# Mutations in an antibody Fv designed against the signal recognition particle 19 kDa protein

Target, the signal recognition particle 19 kDa protein from Desulfurococcales: MSRDYKGRKIVIYPQYIDSTIPRSRGRRIPRNLAVSKPKIEEIIKAANELGLNPQYEESAYPKYWWMKGRVIVDKVGSKLNTLKIIAKKIKDLRK

Starting Fv: VH: QVQLVQSGAEVKKPGASVKVSCKASGYTSKYYYINWMRQAPGQGLEWMGWISLSDGDTTYADKFQGRVTFTLDTSISTAYMELSRLRSDDTAVYYCARGKYFSRSYFAYWGQGTLVTVSS VL: DVVMTQSPLSLPVTLGQPASISCRSSQSLDYAGLGRFLHWYLQKPGQSPQLLIYLASKRASGVPDRFSGSGSGTDFTLKISRVEAEDVGVYYCMQSLGGLSTFGQGTKLEIK

Predicted structure:
């Protein structure tokens, strides 16, 4: 049980689920499943509502102003599945 | 090492207000939530609500709506709970608590508690 | 409003024996097929509460593996495989679905 948790988290950068970013610039899910310009706070809130234990890390590259940091969450199935679930939850929270 | 240190015990008269502080030491972040609970003598735990450290958003349990206010002073890493129009049945130990992760749903770190006694 | 009901409210146990505490909610604590928003705390005599189990079955840091949580929907169980003297205190379940929390009444565990 305790040994398994180290492989159970993923890192989410906002661009991974951003519908305004092409895949060549970092989007990792289909555009129609992504959300426009997701904020770190939205990813954290979505993860909280899903029980995925969010954490945040500041950017290691502060001179790259567009790198806002990243959210670490518990993985649900694959990394791709987790990204899709988070994006869907953000869409729902925006309604 | 995360610690939550609360202000000292207070004695108040009915009708007064009390303001309890909760100072975080060790690592902290604006993405945490501070939850507040109370426990009357010999009784169980009762959740009062939370405050988001990122934007100051609050949620209060229905029982305390209109009487409790949570605030922050981020310059000194301190959260506050103010309970107004005190009654004798508000006598309790008041706790602040925070998650290990940014979760608002369960509490890994607890303050030492603050006894508030309301008596005539 | 979610109502949380613990049983038993008083649990005398012989040292070294197993113990089991039940927590029932008035509505399902499962969310989106993923989260089970039920948590367990221990309050030892004279101390602040401490987290034992979160999200139904996950042990908090430093909690011995003799503690385990299980359940889903409306029915949840905390088990202690072998009770030790340091386990004395009051056990609370807490639901937190939707960011609104409710504690159960508590279960006082004593060594008989």
């Amino acid at each position: 049980m305790s040994r398994d948790y180290k492989g159970r988290k993923i890192v989410i950068y906002p661009q991974y689920i951003d519908s305004t970013i092409p895949r060549s610039r970092g989007r990792r899910i289909p555009r129609n499943l992504a959300v426009s310009k997701p904020k770190i706070e939205e990813i954290i809130k979505a993860a909280n509502e899903l029980g995925l234990n969010p954490q945040y890390e500041e950017s290691a590259y502060p001179k790259y102003w567009w790198m806002k940091g990243r959210v670490i969450v518990d993985k649900v199935g694959s990394k791709l599945n987790t990204l899709k679930i988070i994006a869907k939850k953000i869409k729902d929270l925006r309604k | 090492q995360v610690q939550l240190v609360q202000s000292g015990a207070e004695v108040k008269k009915p009708g007064a207000s009390v303001k309890v502080s909760c100072k975080a030491s060790g690592y902290t972040s604006k993405y945490y939530y501070i939850n507040w609970m109370r426990q009357a003598p010999g009784q169980g735990l009762e959740w009062m609500g939370w405050i988001s450290l990122s934007d100051g958003d609050t949620t209060y349990a229905d029982k305390f709506q209109g009487r409790v206010t949570f605030t922050l002073d981020t310059s000194i890493s301190t959260a506050y709970m103010e309970l107004s129009r005190l009654r004798s049945d508000d006598t309790a130990v008041y706790y602040c608590a925070r998650g290990k992760y940014f979760s608002r749903s369960y509490f890994a770190y607890w303050g030492q508690g603050t006894l508030v006694t309301v008596s005539s | 409003d979610v109502v949380m009901t613990q049983s038993p409210l008083s649990l005398p146990v012989t040292l070294g024996q197993p113990a089991s505490i039940s927590c029932r909610s008035s509505q399902s604590l499962d969310y989106a097929g993923l989260g089970r928003f039920l948590h367990w705390y221990l309050q030892k005599p004279g101390q602040s509460p401490q987290l034992l189990i979160y999200l139904a079955s996950k042990r908090a840091s430093g909690v011995p593996d003799r503690f385990s949580g299980s359940g889903s929907g409306t029915d949840f169980t905390l088990k202690i495989s072998r009770v030790e003297a340091e386990d004395v205190g009051v056990y609370y379940c807490m639901q937190s679905l939707g960011g609104l929390s409710t504690f159960g009444q508590g279960t006082k565990l004593e060594i008989k």

Binder residues are marked HC (heavy chain) or LC (light chain), and unmarked residues belong to the target. Numbering is sequential along each chain and follows no antibody scheme. All structures were modeled, and every binding outcome was a prediction from those models, not a measurement.

The site centered on a helical stretch bearing I40, E41, I44, N48, E49 and L50, followed by a loop (G51, N53, P54) and a strand (Q55, Y56). In the starting model, CDR-H1 covered the I40 end of the helix, and CDR-H3 spanned helix, loop and strand. The light chain lay over E49 to G51 and reached D74, V76 and K89. Each mutant was made from, and compared with, the baseline, meaning the best design at that point.

(1) HC Y106S seemed to hurt predicted binding. The tyrosine, in CDR-H3, had hydrogen-bonded to N53 in the target loop. Serine also carries a hydroxyl, but probably on too short a side chain to reach the same partner, although the mutant could not be modeled reliably enough to confirm this.

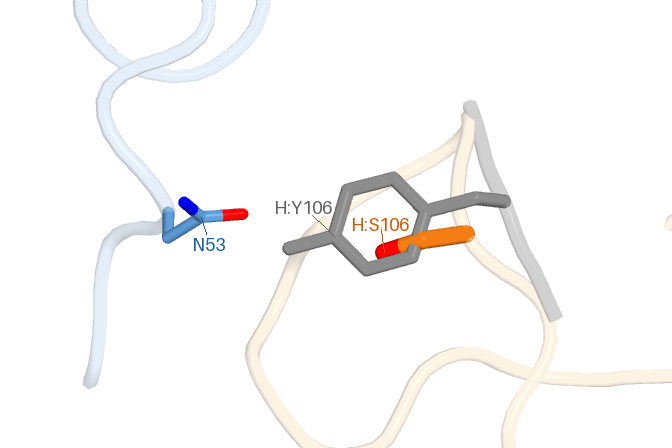
HC Y106S is shown beside N53, with the old side chain in gray, the new one in orange and the target residue in blue. Dashes in these pictures mark polar contacts in a single prediction; a bond that most other predictions lack is treated as absent in the text.

(2) The HC R104G mutant's predicted affinity decreased sharply. This CDR-H3 arginine had formed a salt bridge with E49 on the helix. Glycine removes the charge and makes a loop more flexible. Either could have contributed, but the mutant's placement on the target was uncertain.

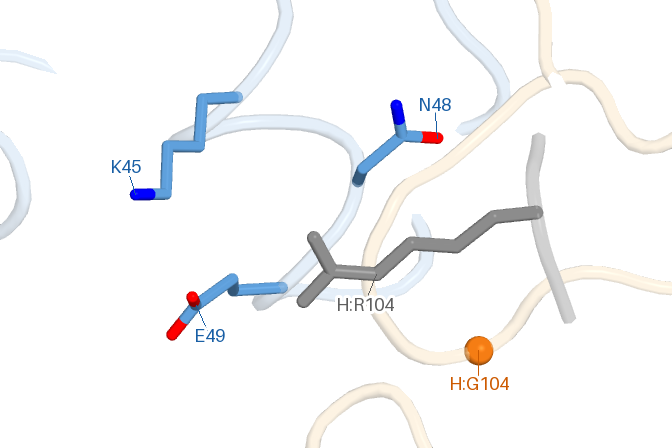
HC R104G is overlaid on the baseline pose near K45, N48 and E49.

(3) Against the baseline, LC Y54R lost on predicted affinity. This framework tyrosine had only grazed N53, and the mutant gave no dependable model of the complex. So slight a contact did not explain the loss.

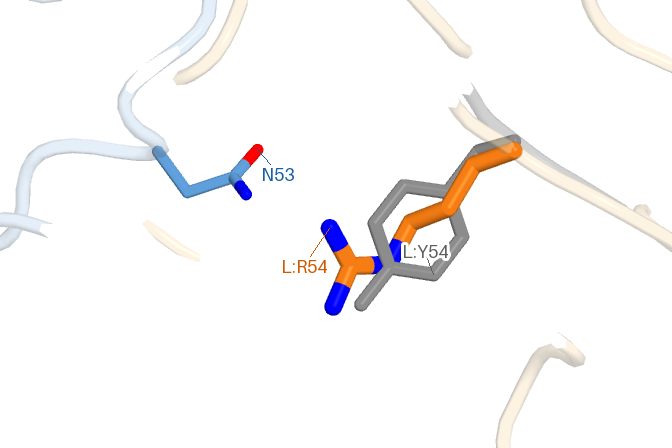
LC Y54R is superimposed on the baseline pose next to N53.

(4) HC Y31I was predicted to hurt binding badly. From CDR-H1, the tyrosine had rested against I40, E41 and I44 on the helix and Y56 on the strand. The mutant's contacts could not be assigned, but a shorter, branched side chain would plausibly cover less of this largely hydrophobic patch.

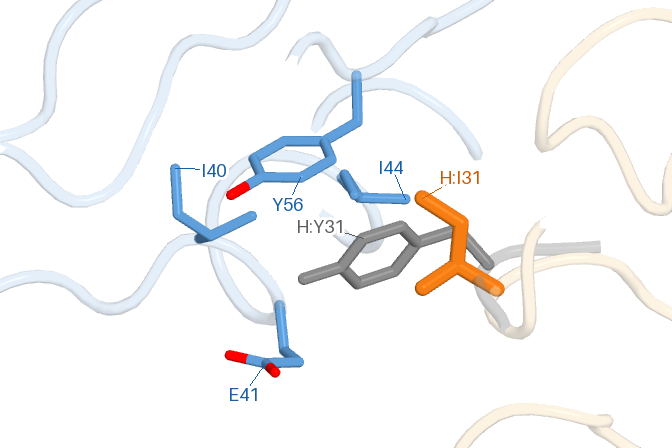
HC Y31I is laid onto the baseline pose among I40, E41, I44 and Y56.

(5) The computed affinity of HC S52F increased, and this mutant became the baseline. The CDR-H2 serine had made no lasting contact, whereas phenylalanine lay against E41, I44 and K45, where a ring can cover both the isoleucine and the carbon stems of its charged neighbors. Elsewhere, HC S54 gained a hydrogen bond to E41, HC D57 a salt bridge with K45, and the HC R104 backbone a hydrogen bond to N48. These gains apparently outweighed the loss of the HC K30 salt bridge with E41 and of HC F102 packing against I44 and P54.

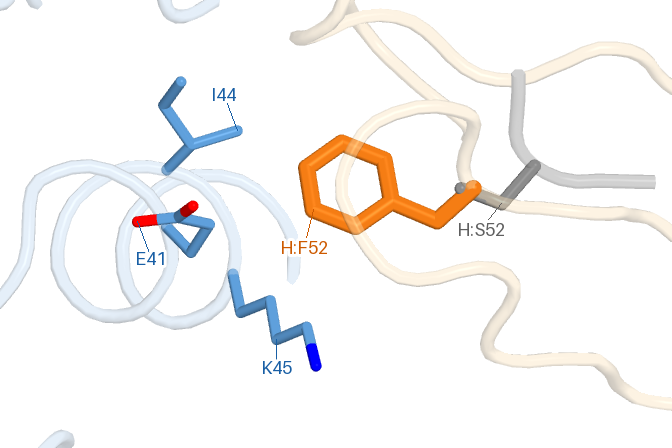
HC S52F is shown with E41, I44 and K45.

(6) LC L34V roughly tied with the new baseline on predicted affinity and was not carried forward. The CDR-L1 leucine had touched L50 and V76, while the shorter valine reached only V76. Contact with L50 from this position therefore seemed to matter little.

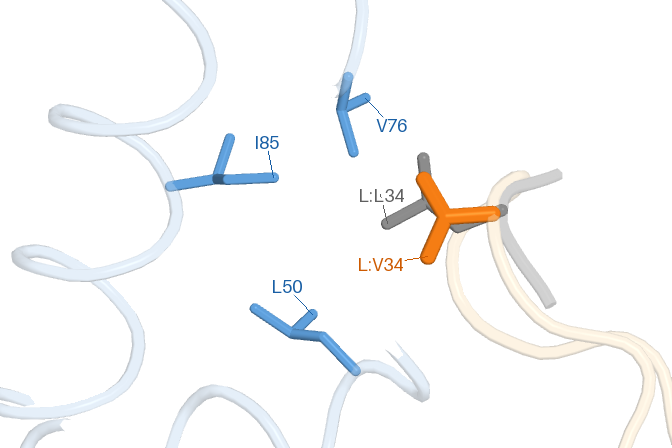
LC L34V appears alongside L50, V76 and I85.

(7) HC R104I appeared to weaken modeled binding greatly. Isoleucine kept the backbone hydrogen bond and packing with N48 but lost the salt bridge and packing with E49. HC F52 also lost contact with I44, while LC L34 picked up I85 and LC F37 picked up E49. Together with the glycine mutant, this suggested that a long, positively charged side chain facing E49 was worth more than the added packing.

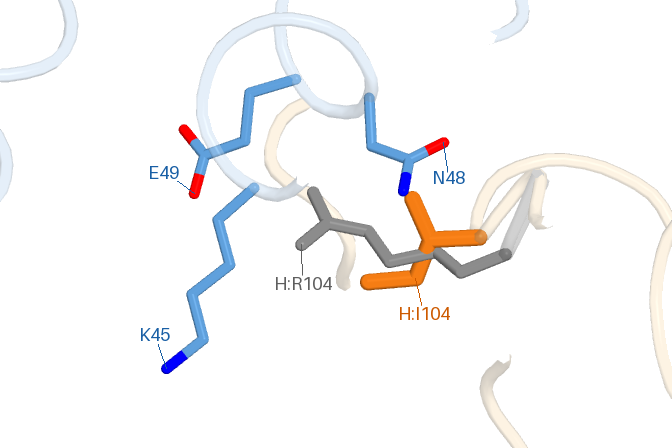
HC R104I is drawn with K45, N48 and E49.

(8) The expected affinity of HC Y31T fell steeply. The tyrosine had still covered I40, E41, I44 and Y56 in the baseline, and no trustworthy pose emerged for its replacement. Small and polar, threonine probably offered too little surface for this patch.

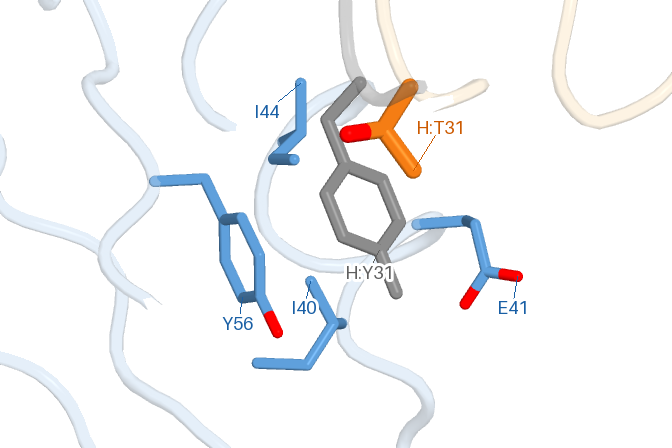
HC Y31T is shown among I40, E41, I44 and Y56.

(9) Against the baseline, HC S103L lost heavily on predicted affinity. The CDR-H3 serine had sat close to N48, N53 and P54 with only marginal contact. Leucine may have been too bulky for that space or may have distorted the binder's loop, but the model was too uncertain to tell.

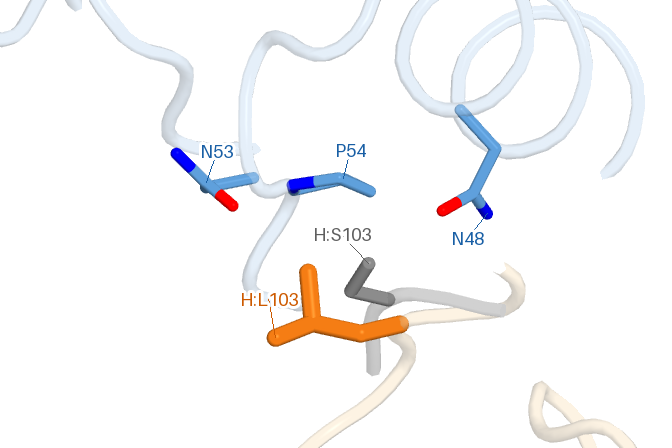
HC S103L appears with N48, N53 and P54.

(10) HC Y31L was computed to impair binding severely, and its position on the target was unresolved. Leucine is hydrophobic and lacks the branch next to the backbone that isoleucine and threonine share, yet it also failed to replace tyrosine over I40, E41, I44 and Y56. The likely common cause was loss of the ring's reach and flat surface, although a role for the tyrosine hydroxyl was not excluded.

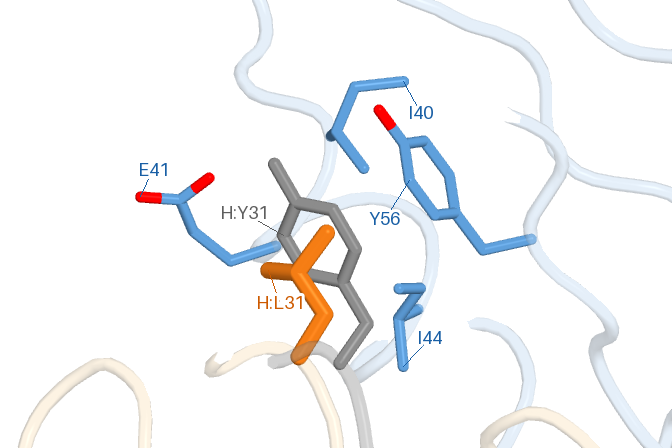
HC Y31L is drawn beside I40, E41, I44 and Y56.

(11) The HC Y33L mutant's predicted affinity dropped sharply. This CDR-H1 tyrosine had only brushed K45 and N48, and the mutant could not be placed with confidence. Direct contacts did not account for the size of the effect, so the ring may have supported the neighboring binder loops.

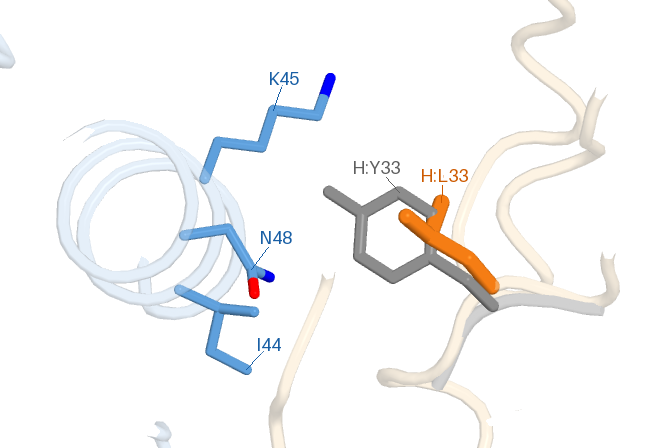
HC Y33L is overlaid on the baseline pose near I44, K45 and N48.

(12) HC F52Q lost to the baseline by a wide margin on modeled affinity. Glutamine held no stable contact where phenylalanine had covered E41, I44 and K45. The HC S54 hydrogen bond to E41 disappeared, as did the salt bridges from HC D55 and HC D57 to K45. New packing of HC F102 against I44 and LC Y31 against K89 did not compensate. Since neither serine nor glutamine engaged the helix, the ring probably anchored CDR-H2 and positioned its polar neighbors.

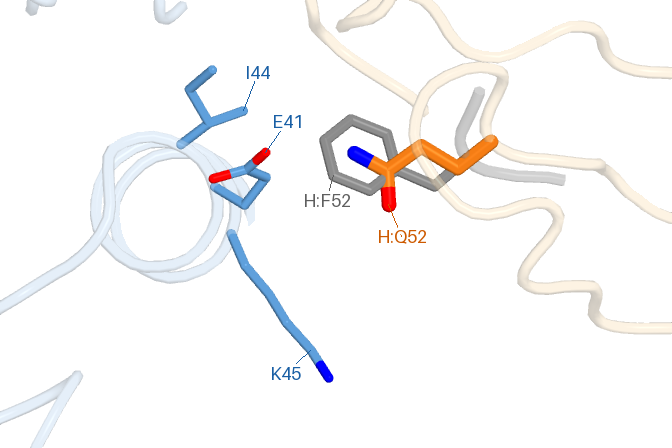
HC F52Q is shown next to E41, I44 and K45.

(13) LC Y54V seemed to reduce predicted binding. The tyrosine's faint contact with N53 gave way to no persistent contact, and HC S54 lost its hydrogen bond to E41. With arginine also unfavorable here, the framework ring may have had an indirect role in shaping the binding surface.

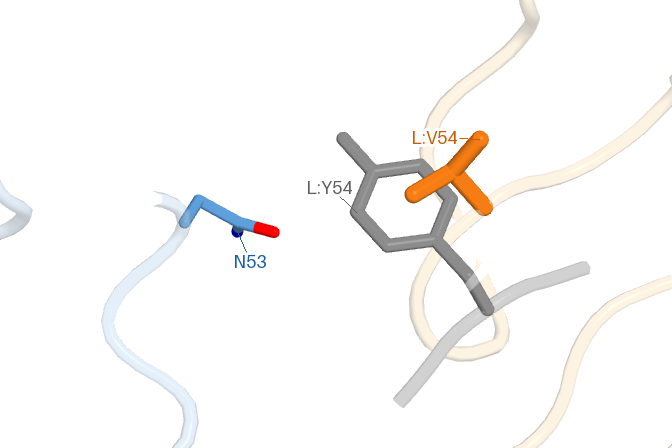
LC Y54V is drawn beside N53.

(14) The predicted affinity of HC S105N increased, and the mutation joined HC S52F in the baseline. The CDR-H3 serine had only skimmed N48, whereas asparagine formed a hydrogen bond to that residue's backbone. Its longer side chain presumably carried an amide to a polar group that the serine hydroxyl could not reach well.

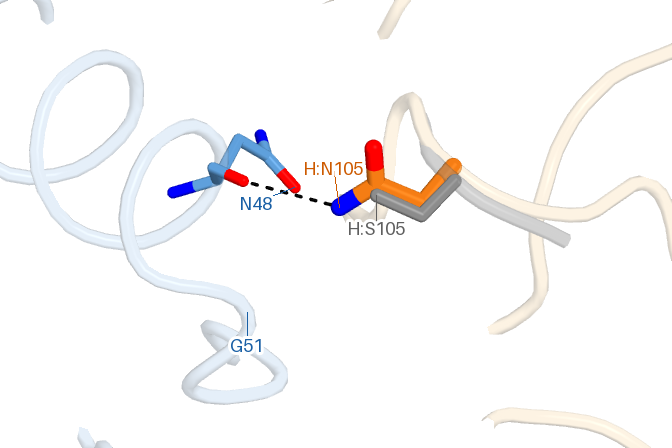
HC S105N is shown with N48 and G51.

(15) Against this baseline, HC Y106V lost on computed affinity. Valine made no sustained contact in place of the tyrosine's hydrogen bond to N53, and the adjacent HC N105 lost its bond to the N48 backbone. As neither a small polar nor a small hydrophobic residue substituted, the position appeared to favor a hydroxyl held out on a long, rigid side chain.

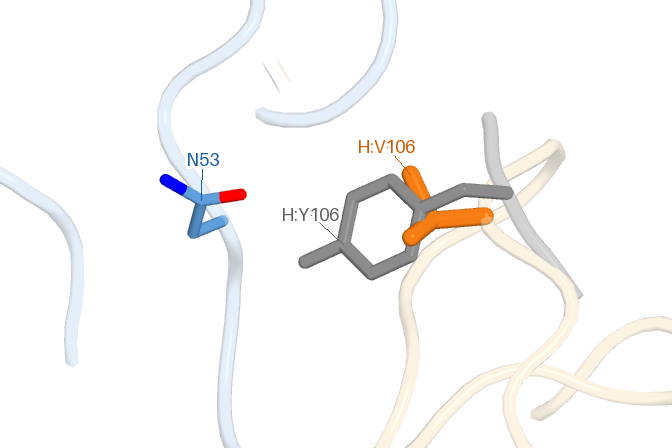
HC Y106V appears next to N53.

(16) LC L34V, now in the presence of HC N105, again seemed neutral for predicted binding and was not retained. Valine kept the contact with V76 and gave up L50, while HC F102 gained packing against P54. The repeated result suggested that either aliphatic residue was adequate here.

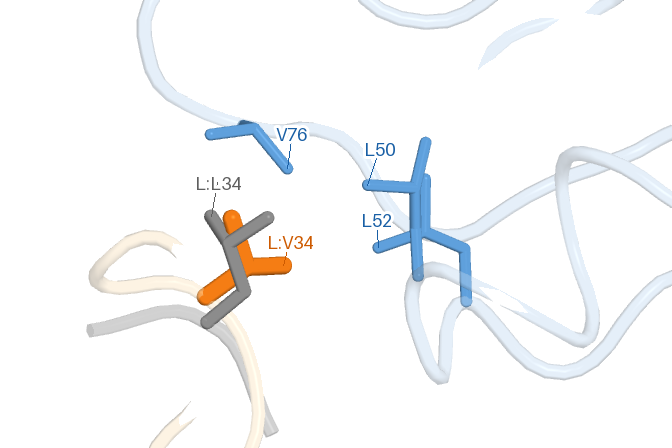
LC L34V is drawn with L50, L52 and V76.

(17) The LC F37Y mutant's modeled affinity decreased greatly. Like the original CDR-L1 phenylalanine, tyrosine lay against G51, and it added hydrogen bonds to the backbone of E49, L50 and G51. HC S54 lost its packing against E41, but the contacts did not readily explain so large a decline. One possibility was that burying the hydroxyl cost more in lost hydration or strain than the new bonds returned.

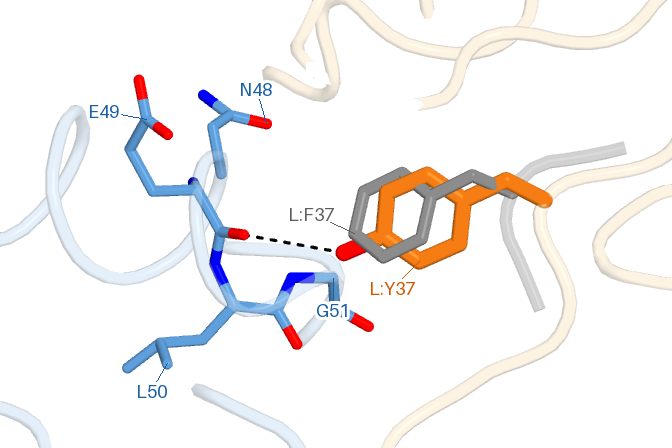
LC F37Y is shown alongside N48, E49, L50 and G51.

(18) Against the baseline, HC F102S won by a wide margin on predicted affinity and was retained. The CDR-H3 phenylalanine had leaned on Q55 and Y56. Serine instead sat against I44 and P54, kept the backbone hydrogen bond to N48 and added a backbone-to-backbone bond with P54. HC D55 also gained packing against E41. Phenylalanine had made these same I44 and P54 contacts in the starting design, so removing its ring may have relieved crowding that arose once HC F52 occupied the surface of I44.

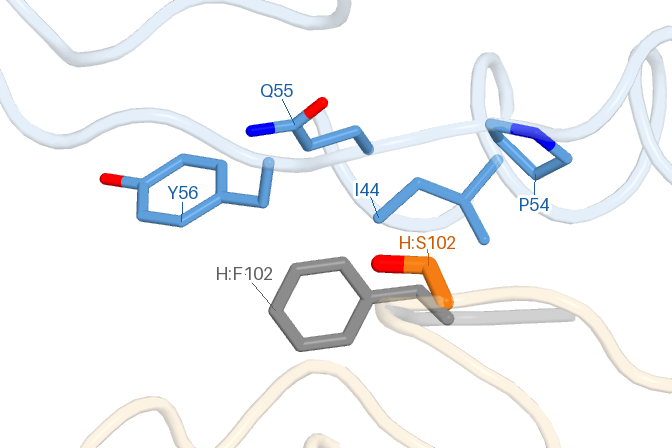
HC F102S appears with I44, P54, Q55 and Y56.

The best design overall combined HC S52F, HC F102S and HC S105N with an unchanged light chain. Its predicted binding was far better than that of the starting Fv, and its interface was modeled with confidence.

Final Fv: VH: QVQLVQSGAEVKKPGASVKVSCKASGYTSKYYYINWMRQAPGQGLEWMGWIFLSDGDTTYADKFQGRVTFTLDTSISTAYMELSRLRSDDTAVYYCARGKYSSRNYFAYWGQGTLVTVSS VL: DVVMTQSPLSLPVTLGQPASISCRSSQSLDYAGLGRFLHWYLQKPGQSPQLLIYLASKRASGVPDRFSGSGSGTDFTLKISRVEAEDVGVYYCMQSLGGLSTFGQGTKLEIK

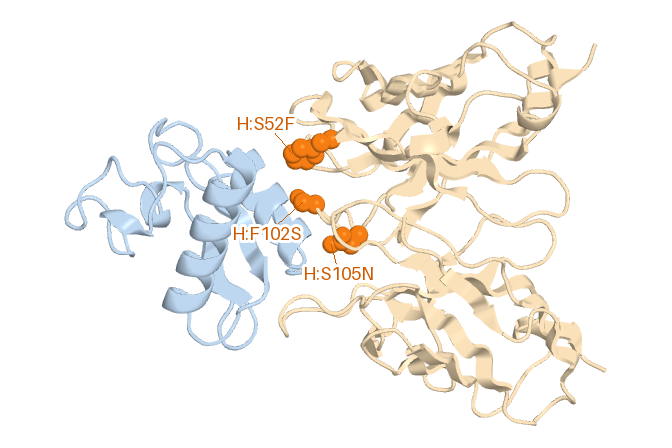
The final complex is shown with the target in pale blue, the binder in pale orange and the side chains that differ from the start as orange spheres.

Taken together, the predictions favored aromatic cover for the target helix, with tyrosine at HC 31 over I40, E41, I44 and the adjacent Y56, and phenylalanine at HC 52 over E41, I44 and K45. Complementary polar groups flanked these rings: HC S54 bonded to E41, HC D55 and HC D57 paired with K45, and HC R104 paired with E49. Where the helix gave way to the loop, the models preferred serines at HC 102 (tested only with HC F52 present) and HC 103, asparagine at HC 105 to reach the N48 backbone, and tyrosine at HC 106 to reach N53. On the light chain, they favored phenylalanine at LC 37 against L50 and G51, and accepted leucine or valine at LC 34 against V76.

The predictions disfavored non-aromatic replacements at HC 31, HC 52 and HC 106, loss of the arginine at HC 104, added bulk at HC 103 and an added hydroxyl at LC 37. They also favored keeping HC Y33 and LC Y54, even though both made little direct contact with the target.